Substitutions in a minibinder against a glycosyltransferase-like domain

The target is a bacterial glycosyltransferase subfamily 4-like N-terminal domain-containing protein.

Target sequence: MNVGIDISQVVYEGTGVGRYVREMVKQIIQLDTNNTYVLFGSSLRQRNKLETFCDEVKNSNPSVKTVIISLPPTILDWLWNILHIIPIPWFTGPLDVFWSSDWTQPPLGKGVRGITTIHDVSFLHYPESFDKTIISVQNHRLKWAKRECQHFLCDSEATKRDAEKLLHIDPSRLSVIYPGYSSALNT

Starting design, a 92-residue minibinder: GFLEFLARIIRRRARNAPSPDIAEVYGIILEYFDNARQLEEEARVELEDVGEDDEEKREEIREEYEEELEEIEEEQFEKLEELRERVRRRRQ

Predicted complex (target, then binder):
């Protein structure tokens, strides 16, 4: 299968989300030789961090393809979360699966299955403690993800429970996945 | 290149926008693309005028370009957020 992954958040070094994406991608690429991977990233000011990470991954698995573009997160938020235009295969080429970031949900295109990650839902618990832009981005992104994605990955059991209760996502569409530990934890 | 192709798609959609608010979103995005391309061209010309031997001046030009690009990005963010708030108020 052709599997696309949005790696844009690896530029946020020192954050939990950036570390999660970086660790998960490295392990998937190391462990899975049966699929073709396309890493998609977008950053205007931190493109060099995407390039460095992509070079690292391609050194360990030369069959990995990478596509890096220079659109800032604000533009992608409006193109994908608000307008919901310009499907991800326009950038990546043909895909069977796309794993979107926790910040944007692109239109997937015909025949592409969607997966996305929910890292936390604190903005649903404490909306008055969050910037209105963050809440708006998450609400619009999740509206499309709930319609178009077949599965949601949660980084904890607590997040999985919240996704079921607060986002009303069927638990059969939810899974908990930890970078580097998920296979050991599932035995 | 690919950004130019994307801009052509957005212009086409802007001509058939379903509402004035959506047309305004397209306009703001296209303005960002135009301003960013203009800044890149200006920096490119300045780098050509300095030549390859003056790395200190070349770095100053690159830093100025990045600062100006950040200003354009922030201005465009503010325009889009003002539009988001305007639309939200109309629905309340």
């Amino acid at each position: 299968m052709n599997v696309g992954i949005d790696i844009s958040q690896v530029v946020y070094e020192g954050t939990g989300v950036g570390r999660y994406v970086r660790e998960m991608v490295k392990q998937i690429i190391q462990l899975d030789t049966n699929n073709t991977y396309v890493l998609f990233g977008s950053s205007l000011r931190q493109r060099n961090k995407l390039e460095t990470f992509c070079d690292e991954v391609k050194n360990s698995n030369p069959s990995v393809k990478t596509v890096i573009i220079s659109l800032p997160p604000t533009i992608l938020d409006w193109l994908w979360n608000i307008l919901h235009i310009i499907p991800i295969p326009w950038f990546t080429g043909p895909l069977d699966v796309f794993w979107s970031s926790d910040w944007t949900q692109p239109p997937l295109g015909k025949g592409v299955r969607g997966i996305t990650t929910i890292h936390d839902v604190s903005f649903l618990h404490y909306p008055e403690s969050f910037d209105k832009t963050i809440i708006s981005v998450q609400n619009h992104r999740l509206k499309w993800a709930k319609r178009e994605c077949q599965h949601f990955l949660c980084d904890s059991e607590a997040t999985k429970r919240d996704a079921e209760k607060l986002l009303h996502i069927d638990p059969s569409r939810l899974s908990v996945i930890y970078p580097g530990y998920s296979s050991a934890l599932n035995t | 290149g690919f950004l130019e192709f994307l801009a052509r798609i957005i212009r086409r959609r802007a001509r058939n926008a379903p509402s004035p608010d959506i047309a305004e979103v397209y306009g703001i995005i296209l303005e960002y693309f135009d301003n960013a391309r203009q800044l890149e061209e200006e920096a490119r010309v300045e780098l050509e005028d300095v030549g390859e031997d003056d790395e200190e001046k070349r770095e100053e030009i690159r830093e100025e370009y990045e600062e100006e690009l950040e200003e354009i990005e922030e201005e465009q963010f503010e325009k889009l957020e003002e539009l988001r708030e305007r639309v939200r108020r109309r629905r309340q």

All structures and effects described here were predicted by computation, not measured, and real binding may differ.

Variant 1. The first substitution was E to R at position 73, in the binder's third helix. In the starting design, which served as the current lead, E73 formed a salt bridge with target R45 and lay against target L44 and P72. The change was predicted to be severely damaging and was not kept. No reliable bound arrangement emerged, so new contacts could not be assigned. Reversing the charge probably turned an attraction to R45 into a repulsion.

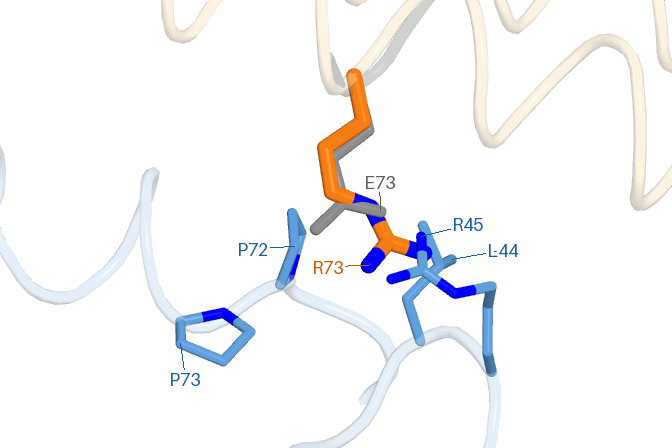
E to R at binder position 73, with the variant overlaid on the earlier design's pose near target L44, R45, P72 and P73; in the close-ups the old side chain is gray, the new one orange and the target's residues blue. Only one of the repeated predictions is pictured each time, with dashes for its possible hydrogen bonds; the discussion ignores those that don't recur across predictions.

Variant 2. Further along the third helix, R was changed to Y at position 84. R84 had made a salt bridge with target D77, hydrogen-bonded to target S136 and rested against target W78. The prediction was again heavily damaging, and the current lead stood. The binder could no longer be placed with any certainty. Tyrosine can contact an aromatic ring and donate a hydrogen bond, but it lacks the positive charge and flexible reach that probably let arginine serve these different partners at once.

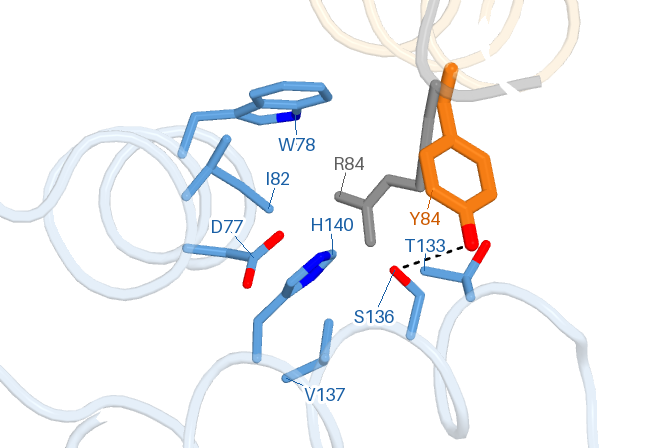
R to Y at binder position 84, with target D77, W78, T133 and S136 among the residues shown.

Variant 3. F to Y at position 77 added a hydroxyl to a third-helix ring that leaned on target T74. This was predicted to be tolerated, with no clear gain or loss, so the current lead was retained. Y77 touched T74 just as phenylalanine had. The hydroxyl found no steady partner on the target, which may be why it made so little difference.

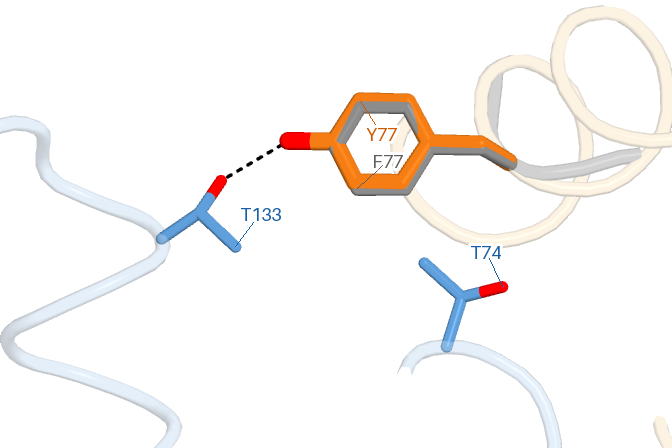
F to Y at binder position 77, beside target T74 and T133.

Variant 4. The next substitution was L to V at position 80, where the third helix met the indole ring of target W78. It was predicted to be damaging and was set aside. The model gave no dependable placement for this variant. Valine is shorter than leucine and branches next to the backbone, so it may have fallen short of W78, and it is also less favorable in a helix.

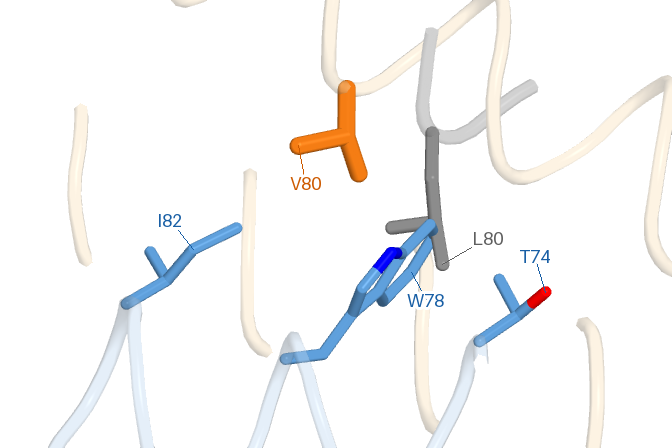
L to V at binder position 80, near target T74, W78 and I82.

Variant 5. In the first helix, R was replaced by I at position 13. R13 had lain against target I85. A strongly damaging effect was predicted, and arginine stayed. The variant's position on the target was left unresolved, and the old contact alone does not explain so large a loss. One possibility is that arginine's long aliphatic stem reached I85 while its charged tip remained in water, an arrangement that short, branched isoleucine cannot copy.

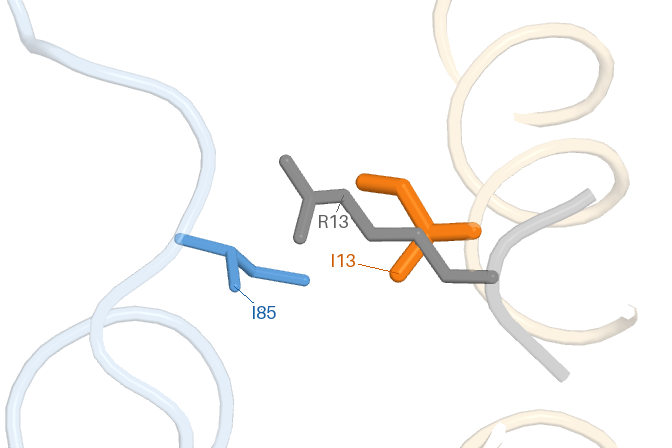
R to I at binder position 13, next to target I85.

Variant 6. E to M at position 81 altered a third-helix residue that both touched and hydrogen-bonded to target T133. The substitution was predicted to be damaging, leaving the current lead in place. No trustworthy complex was obtained. Methionine has a similar length to glutamate but is a poor hydrogen-bond acceptor, which suggests that simply occupying the space beside T133 was not enough.

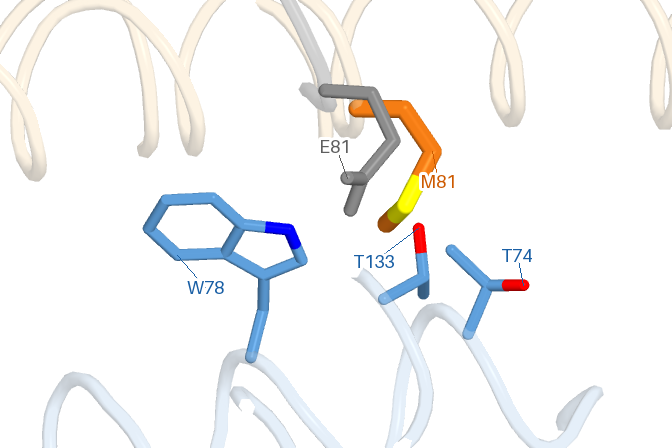
E to M at binder position 81, with target T74, W78 and T133.

Variant 7. Position 73 was changed from E to K, at the site where glutamate paired with target R45 and contacted target L44 and P72. Like arginine before it, lysine was predicted to be severely damaging and was discarded. The binding geometry was again too uncertain to read. That both basic residues fared so badly points to the positive charge facing R45, or the lost salt bridge, more than to a particular side-chain shape.

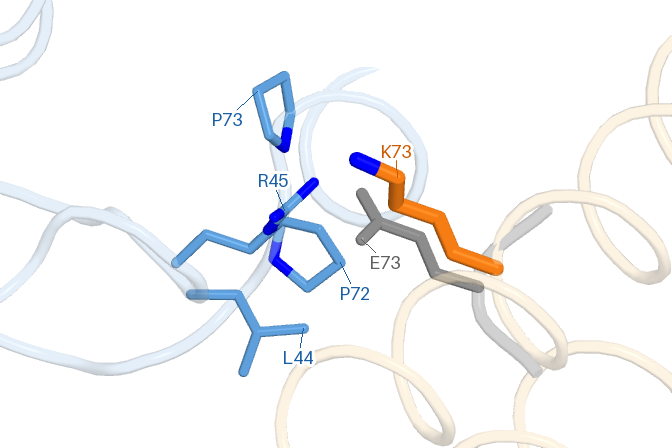
E to K at binder position 73, near target L44, R45, P72 and P73.

Variant 8. E to D at position 81 shortened the side chain that hydrogen-bonded to target T133 by one methylene group while keeping its charge. The predicted effect was damaging, and E81 was retained. This variant also lacked a well-defined bound position. Taken with the methionine result, it suggests that the site needed both an acceptor and enough length to bring it to T133, although aspartate's weaker helix preference could also have contributed.

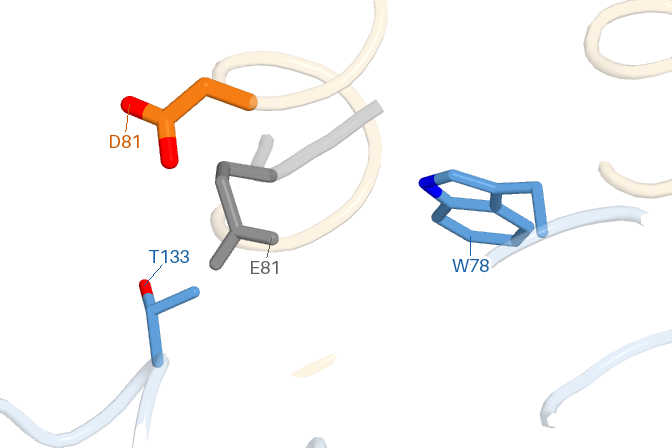
E to D at binder position 81, near target W78 and T133.

Variant 9. The substitution L to V at position 6 fell in the first helix, where leucine nestled against target I86. It was predicted to be damaging and was not carried forward. The model could not settle on how the variant bound. As at position 80, the shorter, beta-branched side chain may have loosened a hydrophobic contact or weakened the helix presenting it.

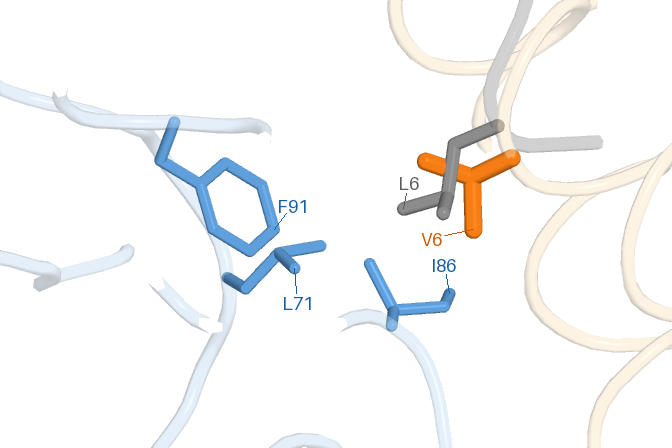
L to V at binder position 6, with target L71, I86 and F91.

Variant 10. F to I at position 77 exchanged the aromatic ring touching target T74 for a branched aliphatic group. The exchange was predicted to be tolerated, about level with the current lead, which therefore stayed. I77 kept the contact with T74, while binder I29 in the second helix lost its contact with target I75. Since phenylalanine, tyrosine and isoleucine performed similarly, T74 seemed to accept a range of nonpolar surfaces without needing a ring.

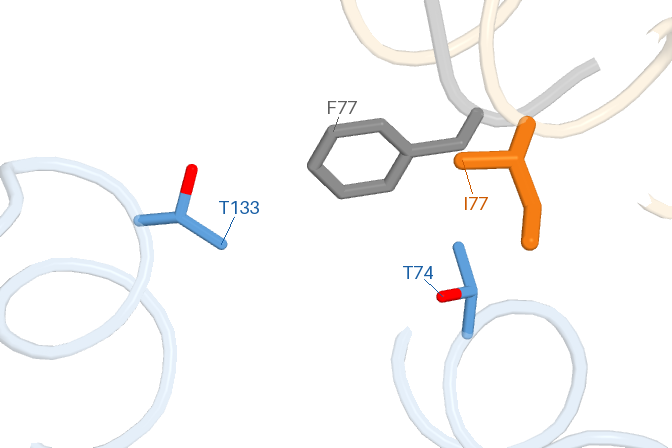
F to I at binder position 77, beside target T74 and T133.

Variant 11. At position 76 in the third helix, Q was changed to E. The glutamine had rested on target I75. The prediction showed a tolerated, essentially neutral change, and it was not adopted. E76 made no lasting contact with the target, while binder R88 came to touch target K132. A carboxylate is a poor neighbor for isoleucine, but the unchanged outcome suggests that the old contact contributed little or that shifts elsewhere offset its loss.

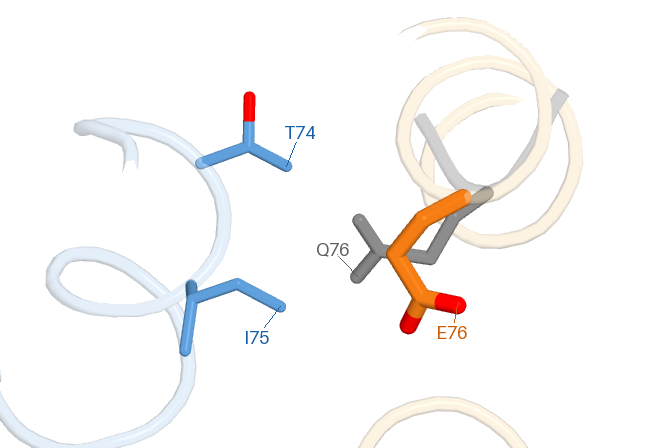
Q to E at binder position 76, near target T74 and I75.

Variant 12. V was replaced by M at position 87, near the end of the third helix, where valine had no consistent contact with the target. This was predicted to be highly advantageous, and the variant became the current lead. M87 reached target W78, and binder F33 gained a contact with target I75. Methionine's longer, flexible side chain probably spanned a gap that valine could not, and its polarizable sulfur is well suited to an aromatic ring. Its greater helix preference may also have helped.

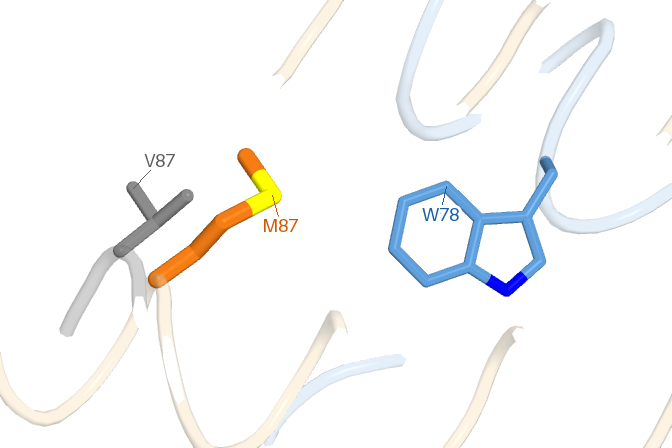
V to M at binder position 87, with target W78.

Variant 13. On the M87 background, I was changed to V at position 10 in the first helix. I10 had only grazed target L79 and I85. The substitution was predicted to be advantageous, so the current lead now carried both V10 and M87. V10 stayed just as marginal to those target residues, but binder F2 gained contacts with target I69 and L71, while binder F33 lost its contact with L71. The benefit was therefore probably indirect: removing a methyl group may have let the first helix settle with F2 closer to the target.

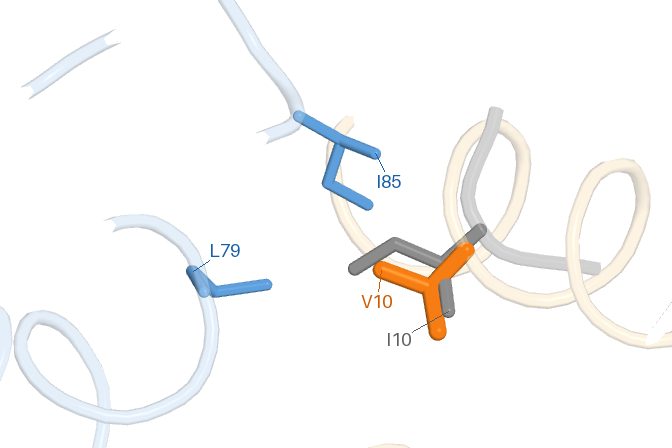
I to V at binder position 10, near target L79 and I85.

Variant 14. E to R at position 81 was tried next, replacing the glutamate that lay against target T133 and hydrogen-bonded to it. Relative to the current lead, this was predicted to be damaging, and it was dropped. R81 only brushed T133, and the hydrogen bond was gone. Arginine has ample length but donates hydrogen bonds instead of accepting them. The results for methionine, aspartate and arginine all fit a preference for an acceptor at glutamate's reach.

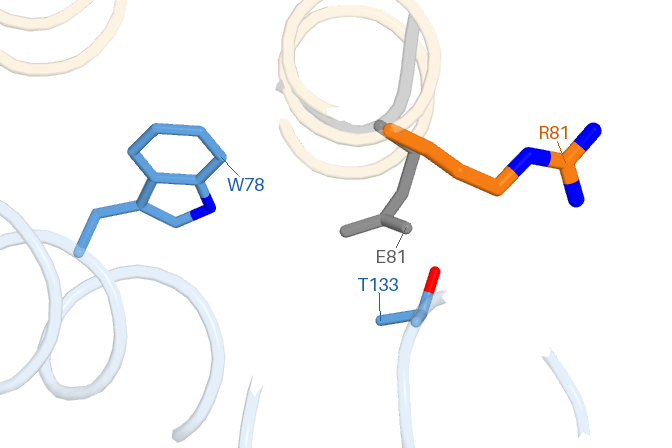
E to R at binder position 81, near target W78 and T133.

Variant 15. In the second helix, V was changed to A at position 25. In the current lead, V25 contacted target W78 and L83. An advantageous effect was predicted, and this variant took over as the current lead, keeping V10 and M87. A25 still touched W78 but no longer reached target L83, while the binder's own L83, in the third helix, gained a contact with W78. The smaller side chain may have let the helices close more snugly around the tryptophan, and alanine also favors a helix more than valine does.

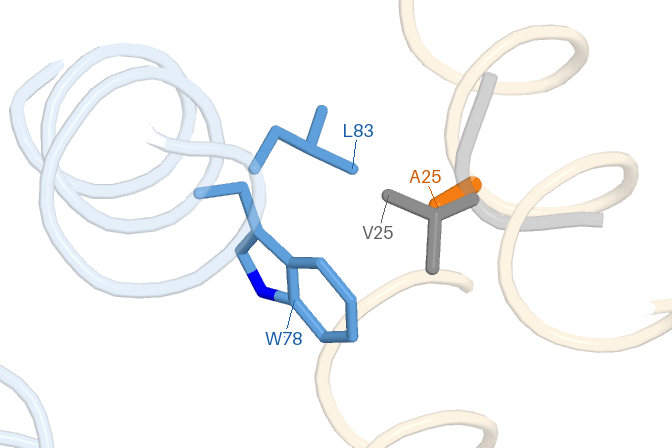
V to A at binder position 25, with target W78 and L83.

Variant 16. L to K at position 80 replaced a leucine that, in the current lead, lay against target T74 and W78. It was predicted to be very damaging and was rejected. K80 formed a salt bridge with target D77 and touched target W78 and I82, but no longer T74. Binder I28 and I29 gained contact with W78, and binder F77 with target T133. Meanwhile, binder I22 lost target L83, and binder F33 and Q76 lost target I75. The new ion pair probably could not repay the cost of putting a charge in a hydrophobic site and disturbing the surrounding contacts. Together with the valine result, this suggests that the position needed both leucine's reach and its nonpolar character.

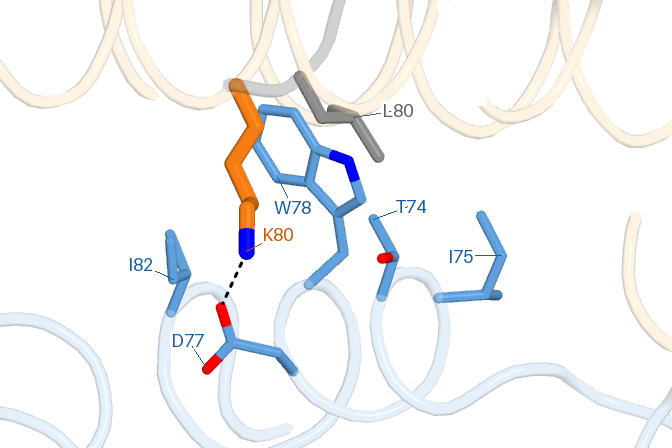
L to K at binder position 80, with target T74, I75, D77, W78 and I82.

The best design overall was variant 15, which combined V to M at position 87, I to V at position 10 and V to A at position 25. It was predicted to be far better than the starting design, and its interface was modelled with confidence.

Final sequence: GFLEFLARIVRRRARNAPSPDIAEAYGIILEYFDNARQLEEEARVELEDVGEDDEEKREEIREEYEEELEEIEEEQFEKLEELRERMRRRRQ

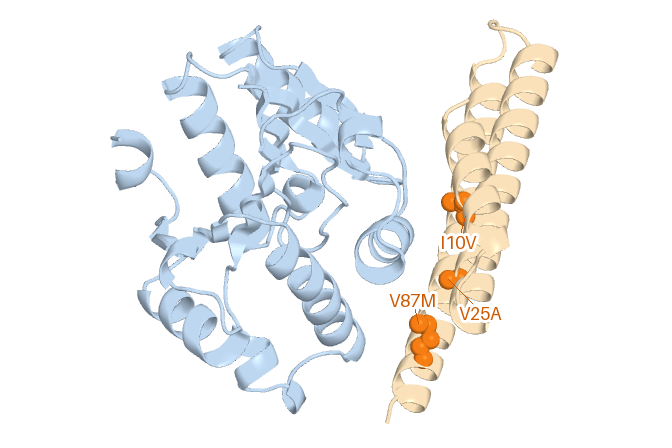
The whole final complex, with the target in pale blue, the binder in pale orange and the side chains that differ from the starting design as orange spheres.

The predictions favor a binder that encloses target W78 with well-fitted side chains. In the final design, A25, L80, L83, M87 and R84 of the binder surrounded this ring. The preferred choices were a small residue at 25, leucine at 80 and a long, flexible nonpolar residue at 87. In the first helix, the predictions favor leucine at 6, against target L71, I86 and F91, arginine at 13, against target I85, and valine over isoleucine at 10. Binder F2, F5 and I9 extended this hydrophobic contact over target I69, I86, W90 and F91, and binder I22, Y26, I29, Y32 and F33 covered target P72, I75, L79 and L83, though none of these binder positions was varied.

Around that core, the predictions favor specific polar partners: binder E73 for target R45, with binder E70 also pairing there, binder R84 for target D77 and S136, and binder E81 for target T133. Binder positions 76 and 77 appeared more permissive. The predictions argue against a positive charge at 73, tyrosine at 84, isoleucine at 13, valine at 6 or 80, and a shorter, nonpolar or basic residue at 81. They also disfavor lysine at 80, even though it gained a salt bridge.